Scientist: The target is a DUF3811 domain-containing protein from Gammaproteobacteria: MNRLTNLTPAEKKFIDDAIAAAERAAGKKLNQPNRHIVLNRARAQIESQRYADRQRALREDERQQSDFAWSRPRAPRR

The starting nanobody, numbered sequentially, is: EVQLQESGGGLVQAGGSLRLSCAASGSLSNFFFVGWYRQAPGKQREVVAVILLNEVIFYVDSVKGRFTISRDNAKNTVYLQMNSLKPEDTAVYYCNVGRLSGSGYGEWGKGTLVTVSS

This is the structural model for those sequences.
Amino acid sequence: MNRLTNLTPAEKKFIDDAIAAAERAAGKKLNQPNRHIVLNRARAQIESQRYADRQRALREDERQQSDFAWSRPRAPRR
Amino acid sequence: EVQLQESGGGLVQAGGSLRLSCAASGSLSNFFFVGWYRQAPGKQREVVAVILLNEVIFYVDSVKGRFTISRDNAKNTVYLQMNSLKPEDTAVYYCNVGRLSGSGYGEWGKGTLVTVSS
């Protein structure tokens, strides 16, 4: 699977916005090498965000399993 | 949000030089672009020089070979070295930055006035 072939609409907009922002900042259209540099940085940020989302989901799953295991039995304590 | 303050402007004779500074309140290495812009009286603000992604530099054609943008990440400062100044370079100069996360330009500061006498 191409890592970016399944872009969400928000991710597609993010890439488009990155190109537009770069061209506005430079005051000119980007040639293909500079466009590629911007695309690669935007894709890297998308992959970083996807990785962070997966890690957050994994930590939540681990916490739920830990909370289940750490549930205090109602045994008397004296 | 980063705060920016321009300095270094002044009155200079044609052919002279000035170095502008832009002090940032935060790290410049995190920005998608850092740039200098200028606005002459009665005209729209235009791009002068930009560093994109910490590596690609753009200049407007009218300043190529005369102006140099640079930065010092340790001081969180971007510079514009302006050589061979011409009366048409007279303007208020601004720095600004942008982040990849879809924000446009940051807040514009007051700028620093450069006046080039003939």
């Amino acid at each position: 699977m191409n890592r970016l072939t399944n872009l969400t609409p928000a991710e597609k907009k993010f890439i488009d916005d990155a190109i537009a922002a770069a061209e506005r900042a430079a005051g000119k259209k980007l040639n293909q090498p500079n466009r590629h540099i911007v695309l690669n940085r935007a894709r890297a940020q998308i992959e970083s965000q996807r990785y962070a989302d997966r890690q957050r989901a994994l930590r939540e799953d681990e916490r739920q399993q830990s909370d289940f295991a750490w549930s205090r039995p109602r045994a008397p304590r004296r | 949000e980063v705060q920016l303050q321009e300095s270094g402007g002044g009155l200079v004779q044609a052919g002279g030089s000035l170095r502008l500074s832009c002090a940032a309140s935060g790290s410049l290495s995190n920005f998608f672009f850092v740039g200098w812009y200028r606005q002459a009286p009665g005209k729209q603000r235009e791009v002068v020089a930009v560093i994109l992604l910490n590596e690609v530099i753009f200049y407007v054609d009218s300043v190529k070979g005369r102006f140099t943008i640079s930065r010092d990440n340790a001081k969180n400062t971007v510079y514009l070295q302006m050589n061979s100044l011409k009366p048409e370079d007279t303007a208020v100069y601004y720095c600004n930055v942008g982040r990849l996360s879809g924000s446009g330009y940051g807040e514009w500061g007051k700028g620093t006035l450069v006046t080039v006498s003939s």

Colleague: All structures and binding effects here are model predictions, and experiments might show otherwise.

Scientist: What does V50T+Y105V do? In the binder, V50 of CDR2 touches target A25, while Y105 of CDR3 lies against target R24 and hydrogen-bonds to its backbone.

Colleague: It is predicted to diminish binding sharply, and no reliable pose emerges. Valine cannot make tyrosine's side-chain hydrogen bond, and threonine brings a hydroxyl to a nonpolar contact. Either could be responsible.

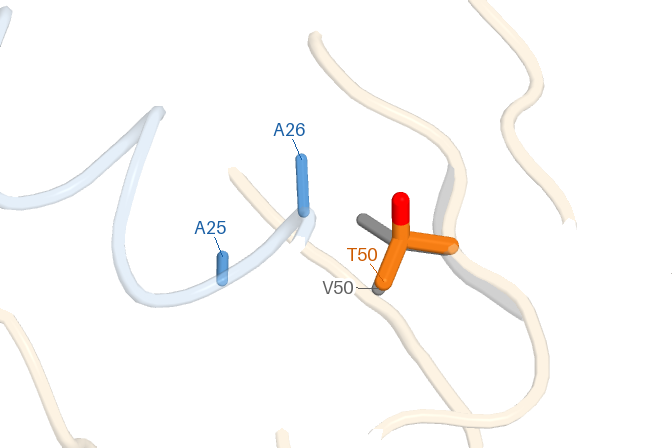
V50T overlaid near target A25 and A26, with the old side chain gray, the new one orange and target residues blue. In every panel, a dashed line is a polar contact in that particular model; the text follows the consensus of the predictions, so the two can differ.

Scientist: How about F33W+L100I? F33 in CDR1 contacts target A25, and L100 in CDR3 spans target F14, A18, R41 and Q45.

Colleague: Predicted binding is about the same, so the starting design remains the parent, our best so far. W33 keeps the A25 contact, while I100 meets target F14, D17 and A18. Binder E55 gains a salt bridge with target R41, but binder F32 and L53 lose nonpolar contacts, so the changes may cancel.

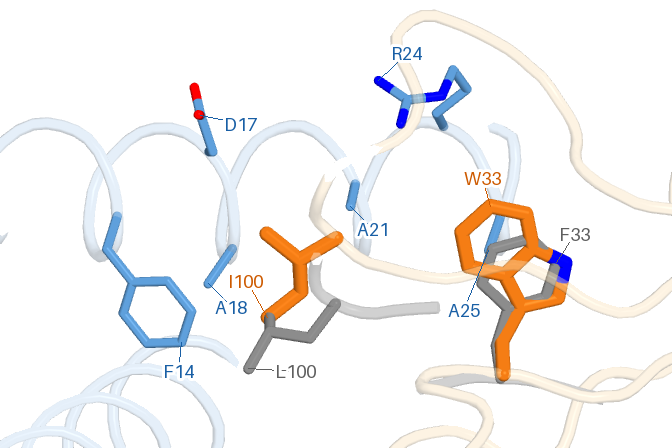
F33W+L100I with target F14, D17, A18 and A25.

Scientist: And L100V alone, at that leucine between target F14 and R41?

Colleague: This mutation is predicted to diminish binding, leaving the pose uncertain. Valine is one carbon shorter and probably reaches too little of that surface.

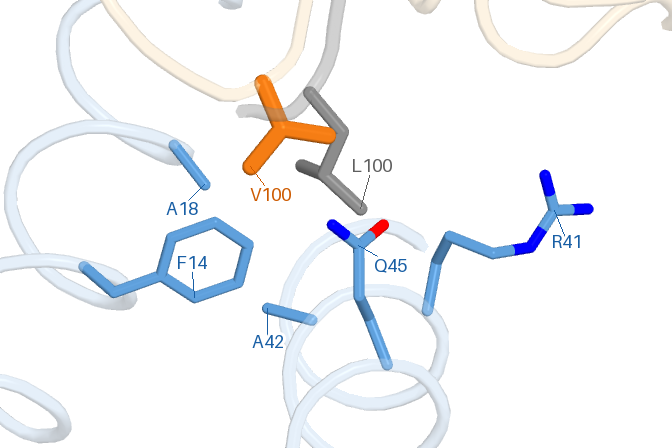
L100V overlaid near target F14, A18 and R41.

Scientist: What about E55D+L100I? Besides the same leucine, it changes E55 in CDR2, which only grazes target I37.

Colleague: The pair is predicted to diminish binding, with no dependable placement. Since L100I was tolerated alongside F33W, suspicion falls on the shorter aspartate, though neither mutation is isolated.

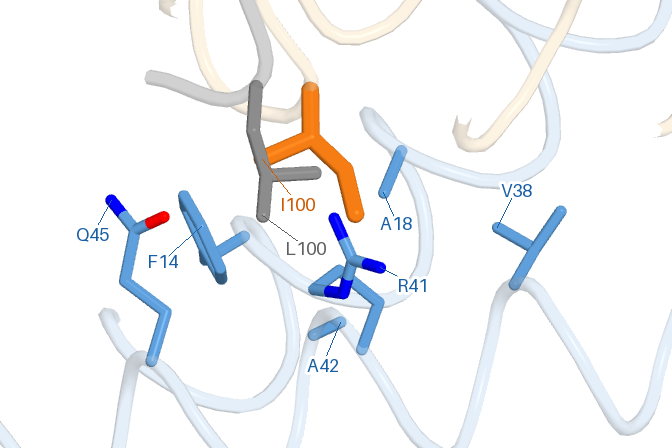
L100I overlaid near target F14, A18 and R41.

Scientist: Take F58N+L100F. It enlarges that leucine and replaces F58 of CDR2, which rests against target A26, K28 and L30.

Colleague: Together they are predicted to diminish binding, and the complex is unresolved. Asparagine may suit the old ring's surroundings poorly, or the new ring may crowd its site; this design cannot say which.

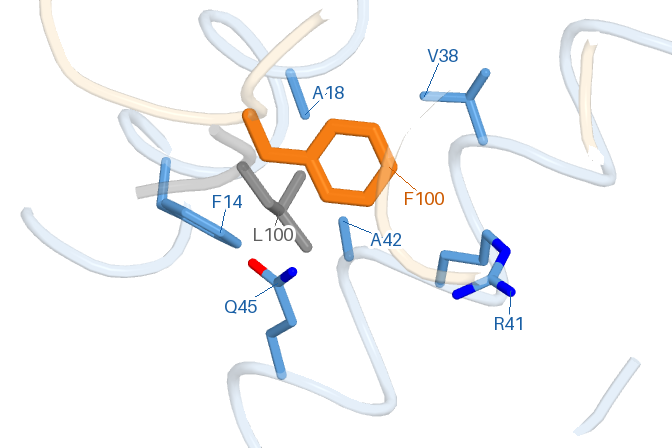
L100F beside target F14, A18, R41 and Q45.

Scientist: What happens with L53Y+G104K? L53 in CDR2 contacts target I37, V38 and R41, and G104 in CDR3 brushes target R24.

Colleague: That combination is predicted to diminish binding. Y53 trades target I37 for Q45, binder L100 loses target R41 and Q45, and K104 finds no lasting partner. The tyrosine may displace L100, and a positive lysine may be unwelcome near an arginine.

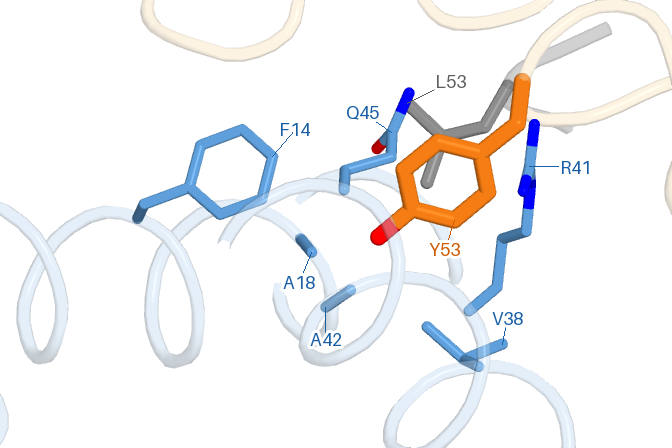
L53Y in an overlay with target V38, R41 and Q45.

Scientist: And F33S+L52N? F33 touches target A25, and L52 in CDR2 touches target A22.

Colleague: Those are predicted to diminish binding greatly, with no convincing pose. Alanines offer only methyl groups and backbone, so two small polar replacements probably give up nonpolar contact for little return.

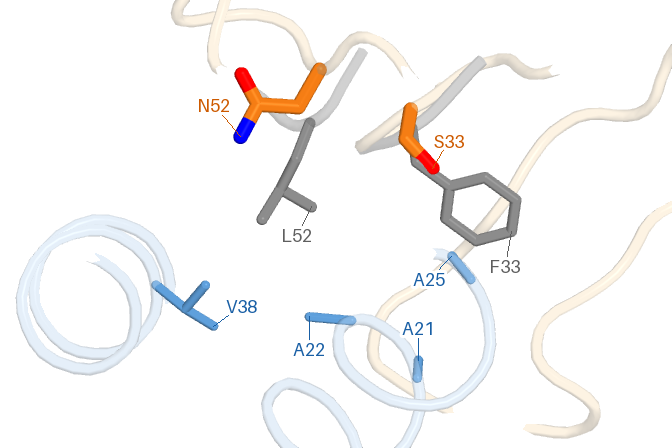
F33S+L52N overlaid near target A22 and A25.

Scientist: What about S101G? This CDR3 serine makes only glancing contact with target F14 and Q45.

Colleague: It is predicted to boost binding and becomes the parent. G101 still skims target F14, and binder V50 loses target A25, so contacts don't explain the gain. Glycine may let the loop adopt a more comfortable shape.

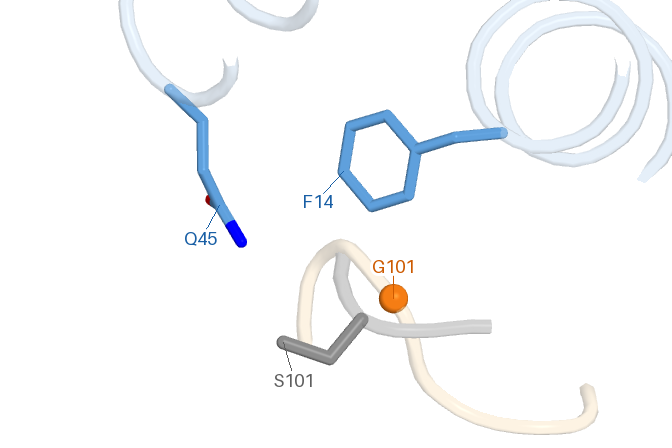
S101G beside target F14 and Q45.

Scientist: On this parent, L52 contacts target A22 and V38. What does L52N do by itself?

Colleague: Alone, it is predicted to diminish binding severely, and the binder has no clear placement. Asparagine is close to leucine in size, so the likely cost is burying a polar amide against a nonpolar patch.

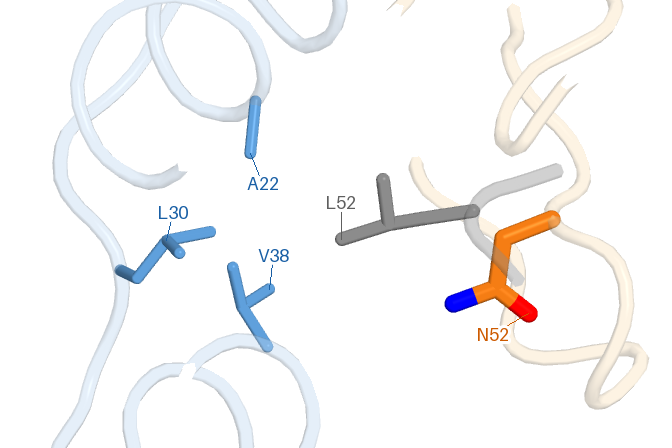
L52N overlaid near target A22 and V38.

Scientist: How does V56I+F58S fare? V56 in CDR2 meets target N34 and I37, and F58 still covers target A26, K28 and L30.

Colleague: This design is predicted to boost binding, and both mutations join the parent. I56 keeps both contacts, S58 hydrogen-bonds to target K28, and binder V50 regains target A25. Isoleucine may fill its space better, and serine may suit the target's loop, but their shares are unknown.

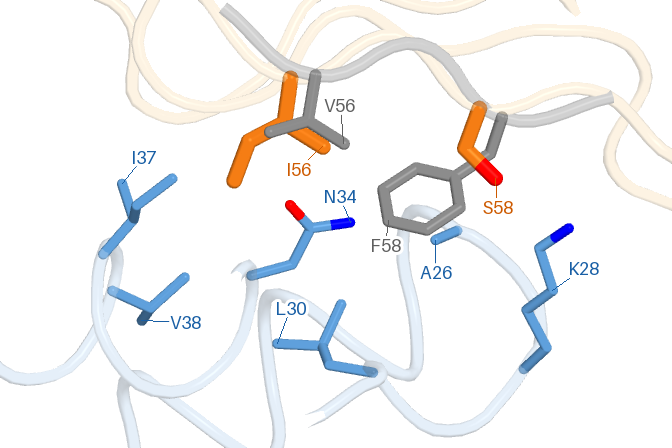
V56I+F58S with target K28, N34 and I37.

Scientist: What if L52, against target A22, stays nonpolar with L52M?

Colleague: That is predicted to diminish binding markedly. M52 still reaches A22, but binder F32 loses target A18, and framework Y37 loses its hydrogen bond to the target A25 backbone. The longer, unbranched chain may unsettle its neighbors, which suggests shape matters as well as hydrophobicity.

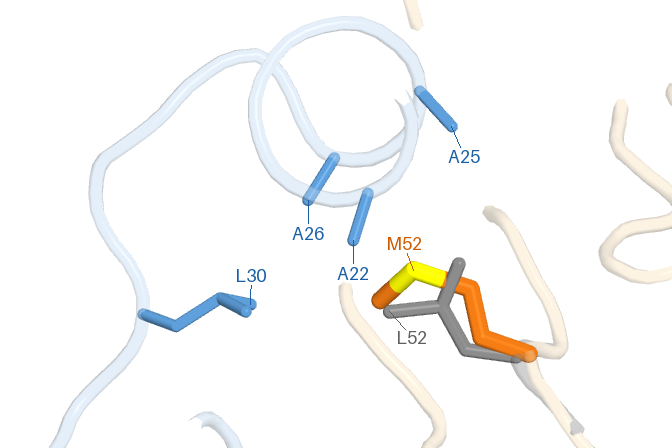
L52M beside target A22, A25 and A26.

Scientist: And I56S, at the isoleucine touching target N34 and I37?

Colleague: Serine there is predicted to diminish binding steeply, with no trustworthy pose. It is probably too small and polar to cover target I37 as valine and isoleucine do.

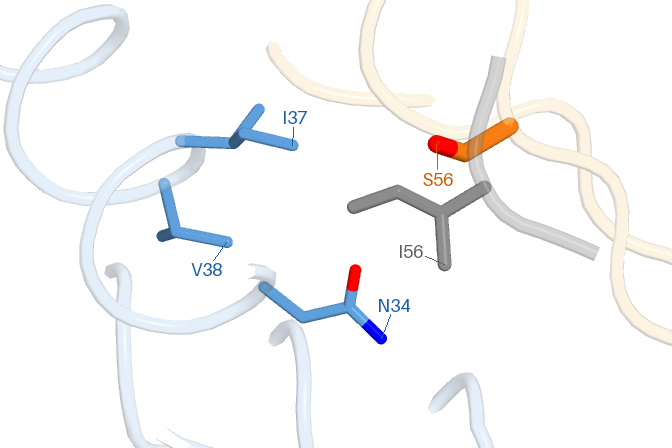
I56S beside target N34, I37 and V38.

Scientist: Consider L52W+Y59W. L52 contacts target A22, while Y59 in CDR2 hydrogen-bonds to target K28 through backbone.

Colleague: The two tryptophans are predicted to diminish binding heavily, and no settled complex appears. A backbone bond need not depend on the side chain, so crowding at the already sensitive position 52 is the likelier cause, though Y59W may contribute.

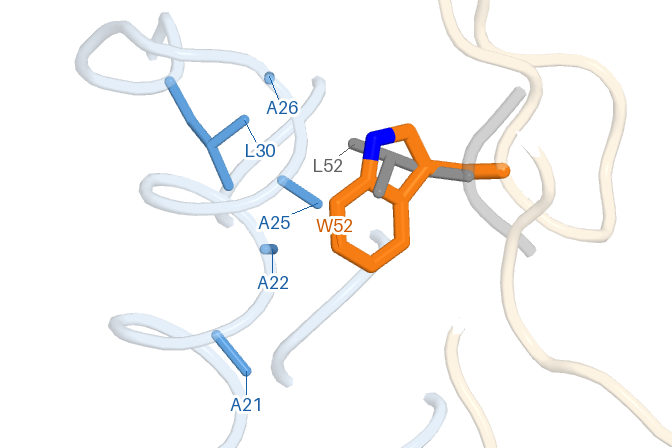
L52W overlaid near target A22, A25 and A26.

Scientist: What of F32I+F33Y in CDR1? F32 lies across target A18, A21, A22 and V38, and F33 touches target A25.

Colleague: They are predicted to diminish binding. Y33 retains A25, but I32 only just reaches A18. Small alanines leave a shallow surface that a broad ring can cover, so losing F32 is the more plausible cost.

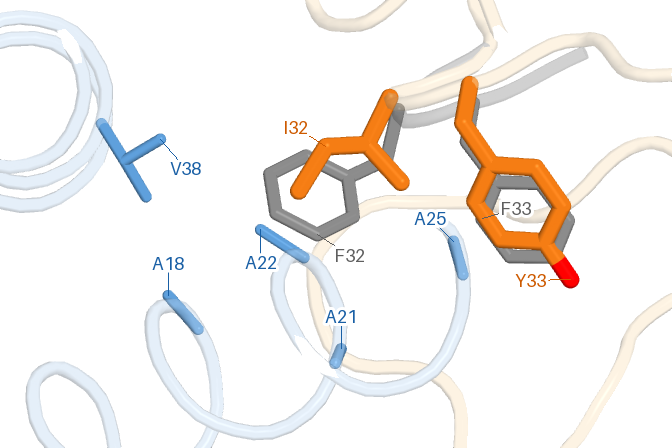
F32I+F33Y with target A18, A21, A22 and A25.

Scientist: And F33W+L52I, at the binder residues touching target A25 and A22, respectively?

Colleague: This pairing is predicted to boost binding and is carried forward. W33 stays on A25, I52 contacts both alanines, and binder L53 gains a backbone hydrogen bond with target R41, although contacts with target I37, V38 and Q45 thin out. Compact, branched isoleucine may fit the helix better, but neither mutation is tested alone.

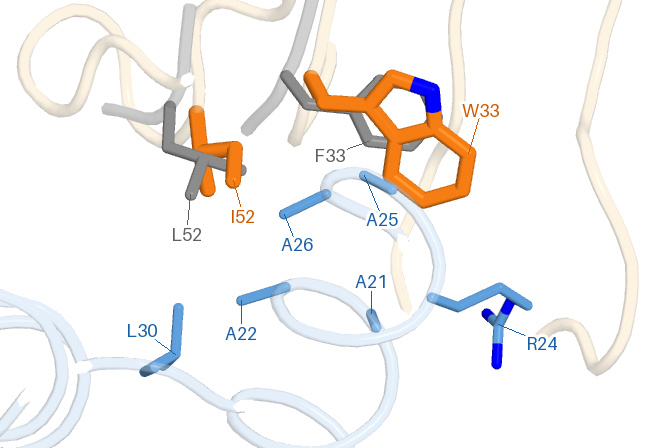
F33W+L52I with target A21, A22 and A25.

Scientist: What does F32T+Y105W do? F32 now covers target A18, A21 and A22, and Y105 still contacts and hydrogen-bonds to target R24.

Colleague: It is predicted to diminish binding. T32 makes no consistent contact, and W105 touches target R24 and A25 without the hydrogen bond. Binder L53 and E55 also lose their polar bonds to target R41. Giving up either the F32 ring or the tyrosine hydroxyl could account for it.

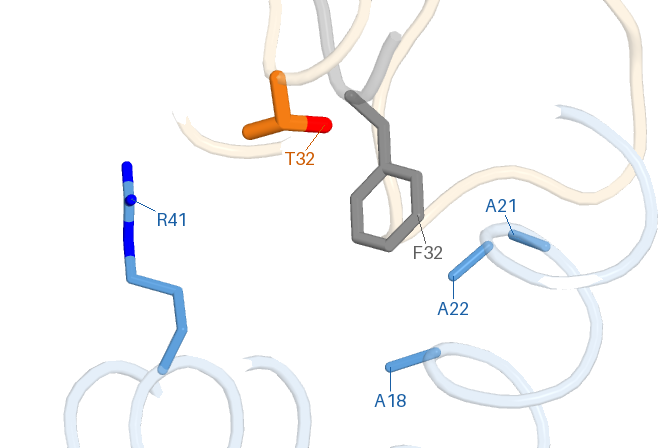
F32T beside target A18, A21 and A22.

Scientist: How about L100F alone? In this parent, L100 touches target F14 and A18.

Colleague: Predicted binding is essentially unchanged, so leucine stays. F100 adds target R41, A42 and Q45, but the hydrogen bond and salt bridge from binder L53 and E55 to R41 disappear. The wider contact probably just offsets those losses.

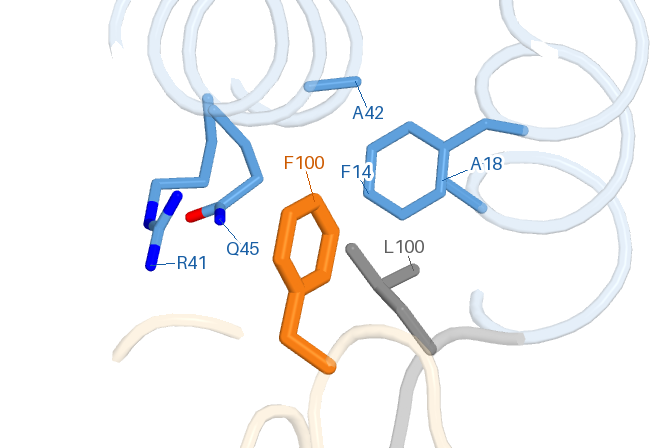
L100F in an overlay with target F14, R41, A42 and Q45.

Scientist: And E55D+S58F? E55 touches target I37 and forms a salt bridge with target R41, while S58 now only brushes target A26 and K28.

Colleague: That design is predicted to diminish binding substantially. D55 keeps the salt bridge but loses I37. F58 meets target A26, L30 and N34, while binder V50 loses target A26, I56 loses target N34, and Y59 loses its backbone bond to target K28. The ring may push its neighbors away, though both designs containing E55D fare poorly.

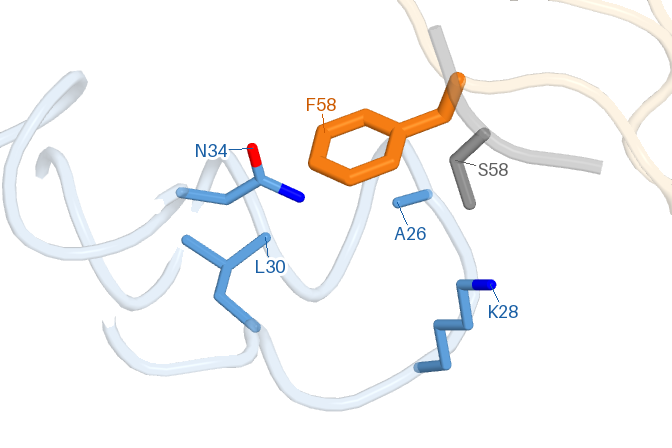
S58F beside target A26, K28, L30 and N34.

Scientist: Which design comes out best overall?

Colleague: The one carrying F33W+L52I+V56I+F58S+S101G. It is predicted to boost binding greatly over the start, with moderate confidence in the interface. Its sequence is: EVQLQESGGGLVQAGGSLRLSCAASGSLSNFFWVGWYRQAPGKQREVVAVIILNEIISYVDSVKGRFTISRDNAKNTVYLQMNSLKPEDTAVYYCNVGRLGGSGYGEWGKGTLVTVSS

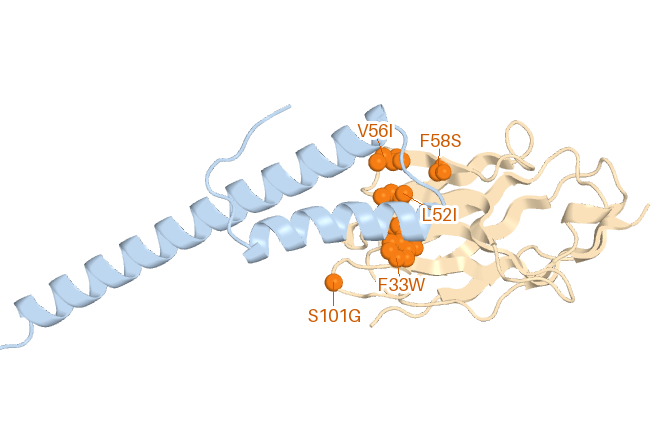
The final complex, with the target pale blue, the binder pale orange and side chains differing from the start as orange spheres.

Scientist: So what does this target want from a binder?

Colleague: The predictions favor close nonpolar cover of the target's helical alanines, A18, A21, A22, A25 and A26. The binder supplies it with aromatic rings at 32 and 33, valines at 47 and 50, and a branched aliphatic residue at 52. Against the target's N34 to R41 helix, they favor L53 and a branched nonpolar residue at 56, with E55 pairing with R41. Binder position 100 suits leucine or phenylalanine beside target F14.

Around that core, the favored design has Y105 hydrogen-bonding to target R24, Y59 bonding through backbone to target K28, serine at 58 and glycine at 101. The predictions argue against asparagine or methionine at binder position 52, serine at 56 and valine at 100. On evidence from paired mutations only, they also discourage losing the F32 ring, replacing Y105, shortening E55 or putting tryptophan at 52.